Target, a putative phage terminase small subunit (P27 family) from Peptostreptococcus: MARKKEKDFKYYRKDIVKKMGAVGTYNKSFDHIIDVYSNMLLEYNQMLEKFTLNGSEYTIEYTNKSGATNYIKSPEYLIIEKLRVDIISYSRELGLSPSGLKKIKDDTADKKVSKLAQALKDV

Starting antibody Fv: VH: QVQLQESGPGLVKPSQTLSLTCSFSGFSSPDFDIAIGWIRQPSGKGLEWLAYIFLGIIERYNPSLKSRLTISKDTSKNQVSLKITSVTAADTAVYFCARSKDNYFDYWGQGTLVTVSS VL: DIQMTQSTSSLSASVGDRVTITCRASQRIHNNLAWYQQKPGKAVKLLIYYASKLQSGVPSRFSGSGSGTDYTLTISSLQQEDFATYFCQQYGVGRSTFGQGTKLEIK

Folding the sequences together gives this model.
Amino acid sequence: MARKKEKDFKYYRKDIVKKMGAVGTYNKSFDHIIDVYSNMLLEYNQMLEKFTLNGSEYTIEYTNKSGATNYIKSPEYLIIEKLRVDIISYSRELGLSPSGLKKIKDDTADKKVSKLAQALKDV
Amino acid sequence: QVQLQESGPGLVKPSQTLSLTCSFSGFSSPDFDIAIGWIRQPSGKGLEWLAYIFLGIIERYNPSLKSRLTISKDTSKNQVSLKITSVTAADTAVYFCARSKDNYFDYWGQGTLVTVSS
Amino acid sequence: DIQMTQSTSSLSASVGDRVTITCRASQRIHNNLAWYQQKPGKAVKLLIYYASKLQSGVPSRFSGSGSGTDYTLTISSLQQEDFATYFCQQYGVGRSTFGQGTKLEIK
Repeated sequence: MARKKEKDFKYYRKDIVKKMGAVGTYNKSFDHIIDVYSNMLLEYNQMLEKFTLNGSEYTIEYTNKSGATNYIKSPEYLIIEKLRVDIISYSRELGLSPSGLKKIKDDTADKKVSKLAQALKDV
Repeated sequence: QVQLQESGPGLVKPSQTLSLTCSFSGFSSPDFDIAIGWIRQPSGKGLEWLAYIFLGIIERYNPSLKSRLTISKDTSKNQVSLKITSVTAADTAVYFCARSKDNYFDYWGQGTLVTVSS
Repeated sequence: DIQMTQSTSSLSASVGDRVTITCRASQRIHNNLAWYQQKPGKAVKLLIYYASKLQSGVPSRFSGSGSGTDYTLTISSLQQEDFATYFCQQYGVGRSTFGQGTKLEIK
């Protein structure tokens, strides 16, 4: 029975390139963005793992000046939340979300139509 | 409108691999990147969280079942799959998929019954 | 792992009754608690999140309260459609865990 391996930067990068290839969005010009995104995924997963293993608290108590007690997000969870927002944004740029994939394919189709139109003019 | 629906084999023999699919729709563009999770309920028992996947890439598993579970998402489809290897009668349950928001589940499927029997 | 205990597995009540269902965590969960309604053959429905916040589309007769380790779901005037099983879930510490459920039955 195979054990699940620790995921590293190479794991995430391979997975991202594979998924981009499957939907037709991979291009060498994206390599820098893929590296940044892969590091974000690595950091996000490591923080979630550490957060979970340490019995982490998503919120902490806060008492305002009027004496009312509220729960606010912990500093660790705020970092995780910010990473999540950035990861979602990069996912769209690489065509790894439905809207991002549609936009990339629409832009590619426009280029093909323009090239065809130019070829027809040369006749 | 957010909708989720589970699809499964109904009956699986012991030692085989159980494969489940969650099809989902009605997510707006910002919402599709939230986590999709799997929860099961054996007959007359409570709910047990199994796994979730976020962005089709970040996978989290119930530690007691981790070696038997694989969750994945097809990048080109609104589908999430769960596989459970080496099933036994203890895996007989209703299986739900659900959308996770801030670590709670705001929309659930109707569930699909899977029976493990010879 | 945090144990979530619903001490009552079955509760009988009549339409119009005020009903309370309790849930106890084995340690503090800082109001990171949700309540769910389950009916046979139907999708599970989120009622309450963050212990006391009402999910959109849920009737105002449902309310949540509590802090620390002790949490309560209240139905202020029970309706016919409220007969179901109710689960709590903690998501504040470690991996998420669920209570075993409280079945609300017609008296």

The site was largely helical. In the starting design, CDR-H2 lay against target Y12, L41, Y44, L48 and I87, with salt bridges to K7 and E49, while CDR-H3 and the light chain met the region around target Y58.

Antibody residues are marked HC (heavy chain) or LC (light chain), and unprefixed residues belong to the target. Numbering is sequential along each chain. All structures and effects came from computational prediction of the interface, and none was measured. Each trial was compared with the reference, the best design up to that point.

## Trial 1: HC F32Q

HC F32Q, in CDR-H1, was predicted to improve binding greatly and became the reference. The phenylalanine had no stable target contact, and the glutamine only grazed I88. The main change was next door, where HC D31 gained a salt bridge to R92 and hydrogen bonds to S97 and the S99 backbone. A backbone hydrogen bond from HC G56 to K19 was lost. The benefit was probably indirect, with removal of the bulky ring letting the loop present its aspartate to the target.

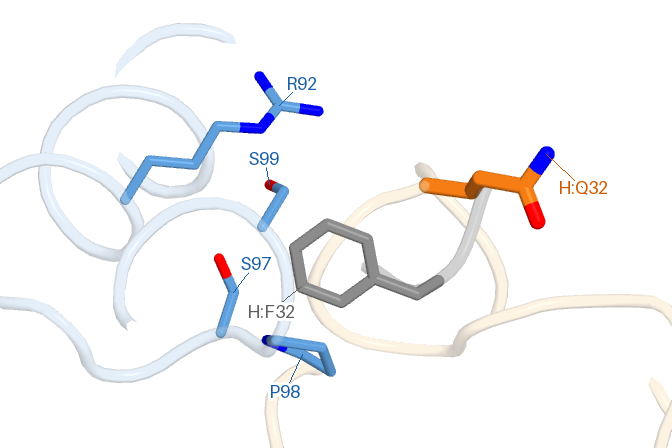
HC F32Q near R92, S97, P98 and S99, with the old side chain gray, the new one orange and target residues blue. In every panel, a dashed line is a polar contact in that particular model; the text follows the consensus of the predictions, so the two can differ.

## Trial 2: LC H30Y

The CDR-L1 mutation LC H30Y was predicted to impair binding and was not kept. In the reference, the histidine hydrogen-bonded to the side chain and backbone of T59 and rested against T59 and Y71. Tyrosine lay against E57 and Y71 without either bond, and HC I58 lost contact with Y12. The larger ring apparently could not compensate for the missing polar contacts.

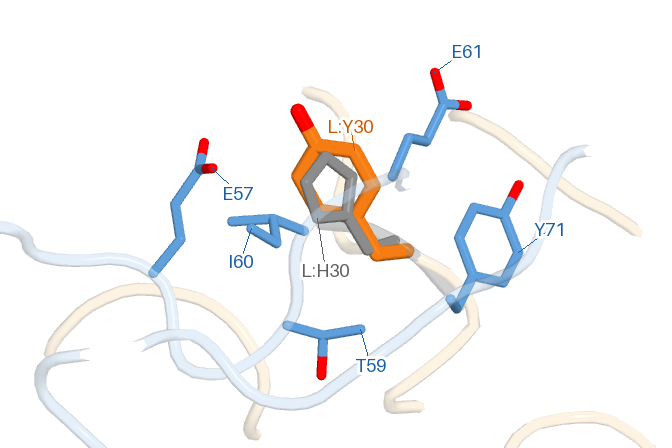
LC H30Y with target E57, T59, E61 and Y71.

## Trial 3: HC I58L

In CDR-H2, HC I58L was predicted to impair binding, so the isoleucine stayed. Both side chains sat against Y12, L41 and Y44, a helical surface suited to nonpolar groups, but the variant lost the contact between HC F54 and I88. Moving the side-chain branch may have altered how the loop sat, although the local contacts did not explain the result.

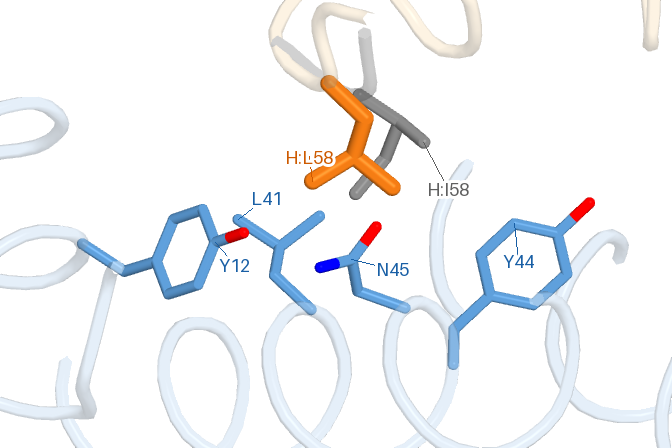
HC I58L beside target Y12, L41, Y44 and N45.

## Trial 4: HC P30L

HC P30L was predicted to impair binding strongly and was discarded. Leucine touched S97 and P98, as this CDR-H1 proline had. In CDR-H2, however, HC I57 exchanged I16 and K19 for D15, and HC I58 lost Y12. Proline restricts the backbone, so its removal may have changed the seating of both loops.

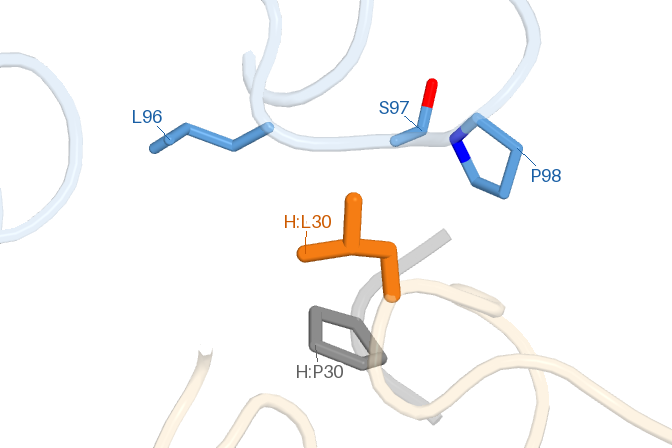
HC P30L near target L96, S97 and P98, with the earlier binder superposed on the new pose.

## Trial 5: HC E59H

HC E59H, in CDR-H2, was predicted to impair binding severely, leaving the reference unchanged. The glutamate had formed a salt bridge with K7, which a mostly neutral histidine could not reproduce. Loss of that charge pair was a plausible cause, but the variant could not be placed reliably on the target, so its contacts were unknown.

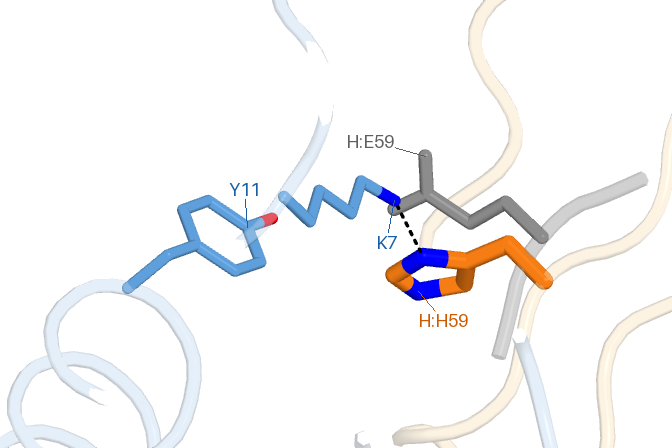
HC E59H with target K7 and Y11.

## Trial 6: HC N103G

The CDR-H3 mutation HC N103G was predicted to improve binding and was carried forward. The asparagine's hydrogen bond to Y77 disappeared, and glycine made only marginal contact with Y58. Meanwhile CDR-H2 repacked: HC L55 gained Y44 and R84, HC F54 moved from R84 and I88 to L48, and HC I57 lost K19. A smaller, more flexible residue may have let this neighbouring loop settle better on the helices, outweighing the lost bond.

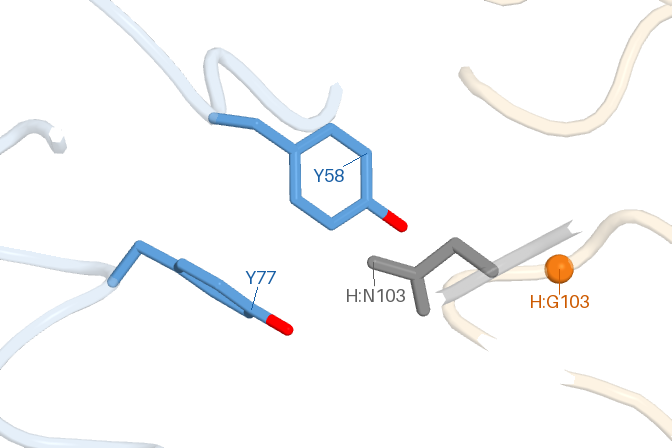
HC N103G beside target Y58 and Y77.

## Trial 7: HC D33L

In CDR-H1, HC D33L was predicted to impair binding greatly and was rejected. The aspartate had lain against R84 and formed a salt bridge with it. No reliable model of the complex emerged with leucine, possibly because a nonpolar side chain left the arginine without its charge partner.

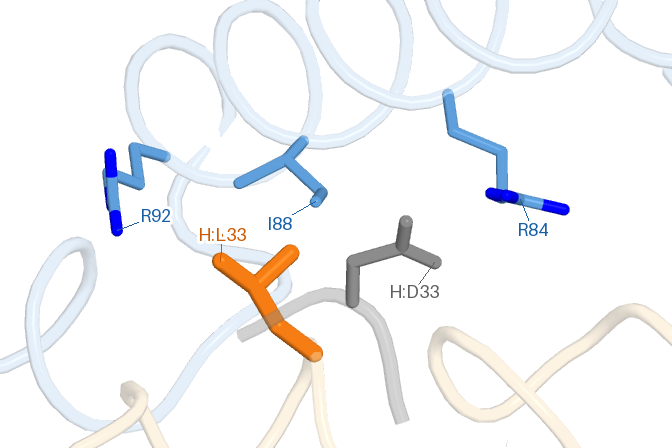
HC D33L near target R84, I88 and R92, with the variant superposed on the reference pose.

## Trial 8: LC Y91F

LC Y91F was predicted to leave binding about the same, and the reference was retained. This CDR-L3 tyrosine only brushed S56 and Y58, and phenylalanine brushed Y58 alone. LC H30 and LC N32 also lost contacts with G55. Neither those contacts nor the hydroxyl appeared to contribute much.

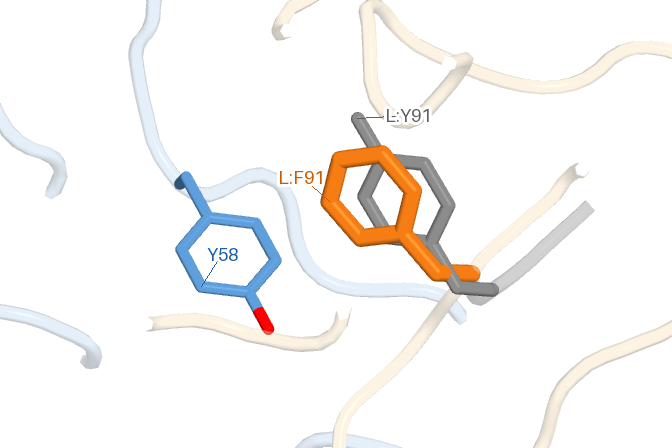
LC Y91F with target Y58.

## Trial 9: HC D102L

HC D102L, in CDR-H3, was predicted to impair binding strongly and was dropped. The aspartate had rested on Y58, bonded to it through its own backbone, and hydrogen-bonded to Y77. Leucine merely leaned on Y77, while HC F54 regained R84. The two tyrosines thus seemed to favor a hydrogen-bonding partner over added nonpolar surface.

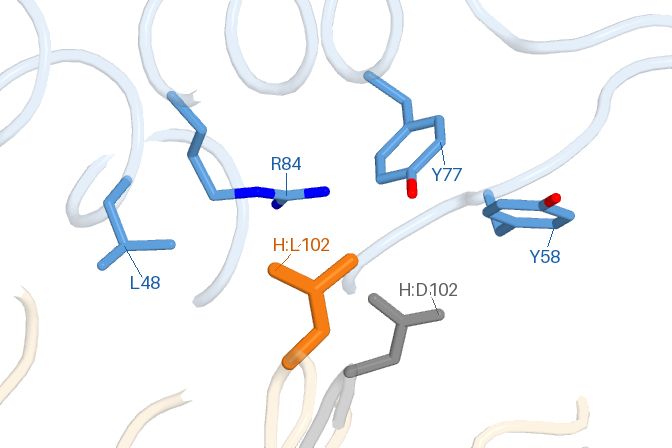
HC D102L among target L48, Y58, Y77 and R84.

## Trial 10: HC P30Y

The mutation HC P30Y was predicted to impair binding severely, so proline was kept. Tyrosine reached L96 in addition to the proline's contact with S97, but the antibody shifted on the target. HC S28 gained P98, HC F54 moved from L48 back to R84 and I88, HC L55 lost Y44, and HC D31 no longer packed against S99. As with leucine, extra bulk or a less constrained backbone may have disturbed the wider fit.

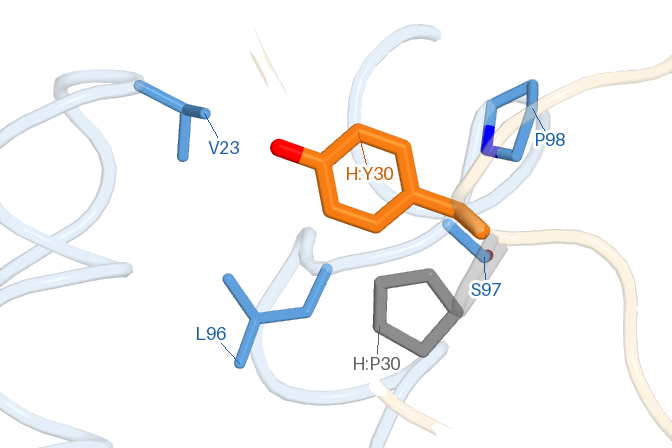
HC P30Y near target V23, L96, S97 and P98, with the earlier binder superposed on the new pose.

## Trial 11: HC R60L

In CDR-H2, HC R60L was predicted to impair binding greatly and was not adopted. Arginine had hydrogen-bonded to both the side chain and backbone of N45, whereas leucine lay farther along the helix, against L48, E49 and T52. The antibody moved, gaining contacts that included a salt bridge from HC K66 to E49, but HC L55 lost R84 and framework residue HC T75 lost V23 and L96. The bonds to N45 probably helped to hold the antibody's orientation.

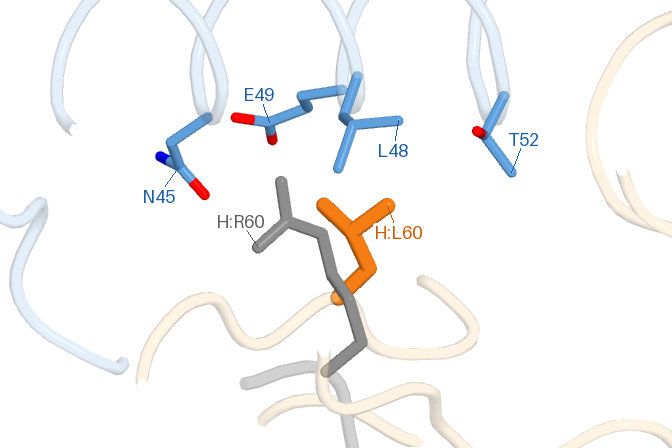
HC R60L beside target N45, L48, E49 and T52.

## Trial 12: HC D33N

HC D33N was predicted to impair binding strongly, and the aspartate remained. Asparagine has nearly the same shape but cannot form the salt bridge to R84, and this variant had no dependable modelled placement. Together with HC D33L, the result suggested that the position needed negative charge, with polarity alone insufficient.

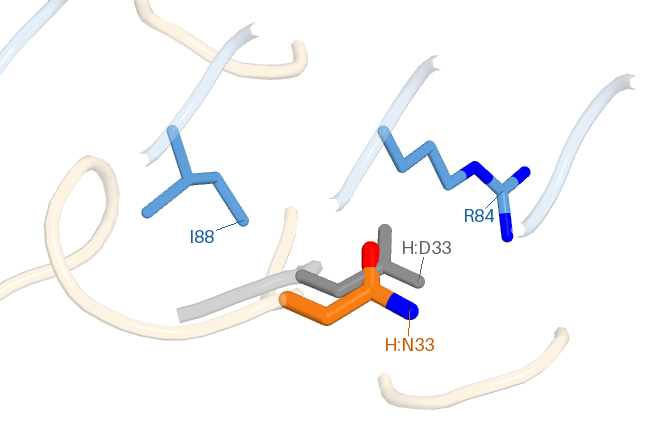
HC D33N with target R84 and I88.

## Trial 13: HC D102E

The mutation HC D102E was predicted to impair binding and was set aside. Glutamate preserved the contacts with Y58 and the hydrogen bond to Y77, and added packing against Y77. Keeping these bonds may explain why it cost less than leucine. The contacts did not account for the remaining penalty, though the longer side chain may have fitted less comfortably.

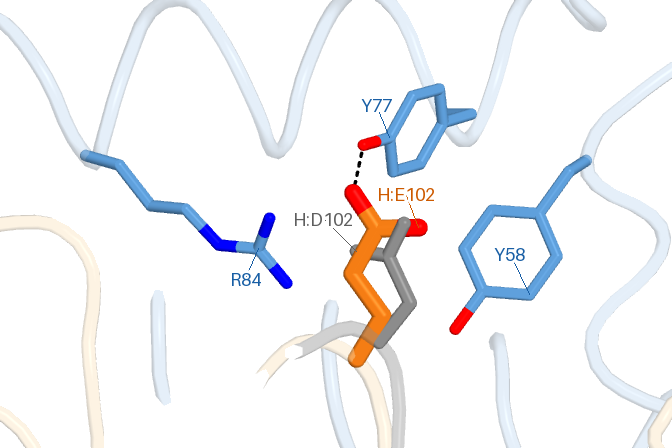
HC D102E near target Y58, Y77 and R84.

## Trial 14: HC D31T

HC D31T, in CDR-H1, was predicted to impair binding severely and was discarded. The aspartate had formed a salt bridge and a backbone hydrogen bond to R92, along with hydrogen bonds to S97 and to the side chain and backbone of S99. The variant's position on the target was uncertain. A single neutral hydroxyl presumably could not serve as many partners as the carboxylate had.

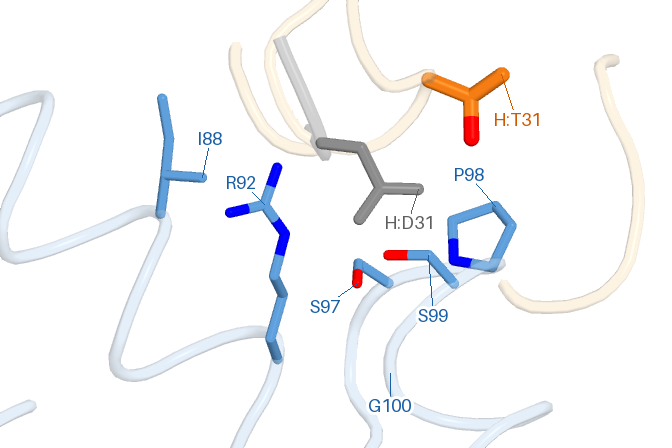
HC D31T near target R92, S97, P98 and S99, with the variant superposed on the reference pose.

## Trial 15: HC A35D

The CDR-H1 mutation HC A35D was predicted to improve binding and became the reference. Alanine had made no consistent contact, whereas aspartate formed a salt bridge with R84, to which the HC Q32 backbone also gained a hydrogen bond. HC D31 now packed against R92 and S97 instead of S99 and lost its backbone bond to R92, while HC P30 lost S97. The gain probably came from putting an unused position to work against a positive charge.

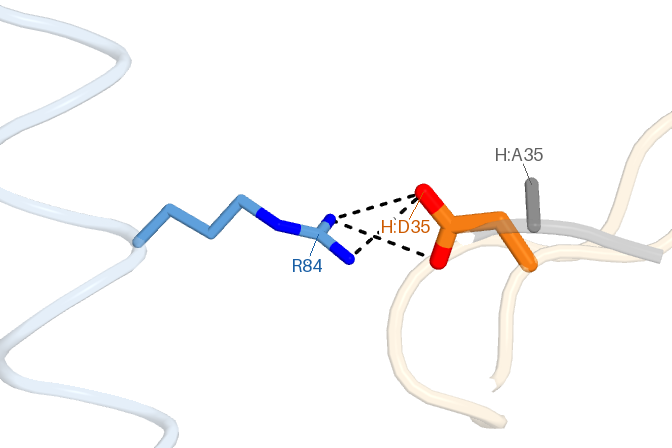
HC A35D with target R84.

## Trial 16: LC V93N

With LC V93N, in CDR-L3, predicted binding was essentially unchanged, and the reference stood. Valine had only skimmed T52 and G55, while asparagine lay against T52 and bonded to it through its own backbone. Elsewhere, gains included a restored salt bridge from HC D33 to R84, and losses included the HC Q32 bond to R84 and the HC I57 contact with Y12. These exchanges appeared to cancel.

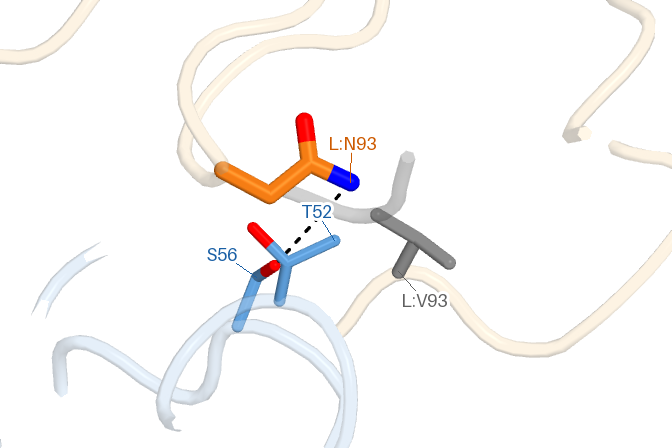
LC V93N near target T52 and S56, with the earlier binder superposed on the new pose.

## Final design and target preferences

The best design carried HC F32Q + HC N103G + HC A35D, which together were predicted to improve binding greatly over the start.

Final sequence: VH: QVQLQESGPGLVKPSQTLSLTCSFSGFSSPDQDIDIGWIRQPSGKGLEWLAYIFLGIIERYNPSLKSRLTISKDTSKNQVSLKITSVTAADTAVYFCARSKDGYFDYWGQGTLVTVSS VL: DIQMTQSTSSLSASVGDRVTITCRASQRIHNNLAWYQQKPGKAVKLLIYYASKLQSGVPSRFSGSGSGTDYTLTISSLQQEDFATYFCQQYGVGRSTFGQGTKLEIK

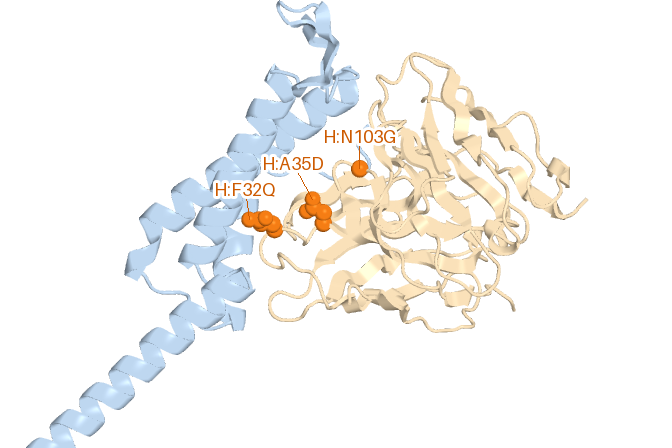
The final complex, with the target pale blue, the antibody pale orange and side chains that differ from the start as orange spheres.

The predictions favored a mainly heavy-chain interface with acidic side chains facing the target's basic residues: HC D31 at R92 and the S97–S99 loop, HC D35 at R84, and HC E59 at K7. HC D33 also resisted replacement, although it was tested only before HC D35 was introduced and its salt bridge was absent from the final model. Aspartate was preferred at HC 102, beside Y58 and Y77, and hydrogen-bonding arginine at HC 60, against N45.

Nonpolar HC F54, HC L55, HC I57 and HC I58 covered the helical surface formed by Y12, L41, Y44, L48, I87 and I88. Only HC 58 was varied among these, and it favored isoleucine over leucine. Proline at HC 30, glutamine at HC 32 and glycine at HC 103 were preferred, probably for their effects on loop shape. In the light chain, histidine was favored over tyrosine at LC 30, while LC 91 and LC 93 tolerated the mutations tried. The predictions argued against neutralizing the interface acids, trading hydrogen bonds for hydrophobic bulk, or placing large side chains at HC 30.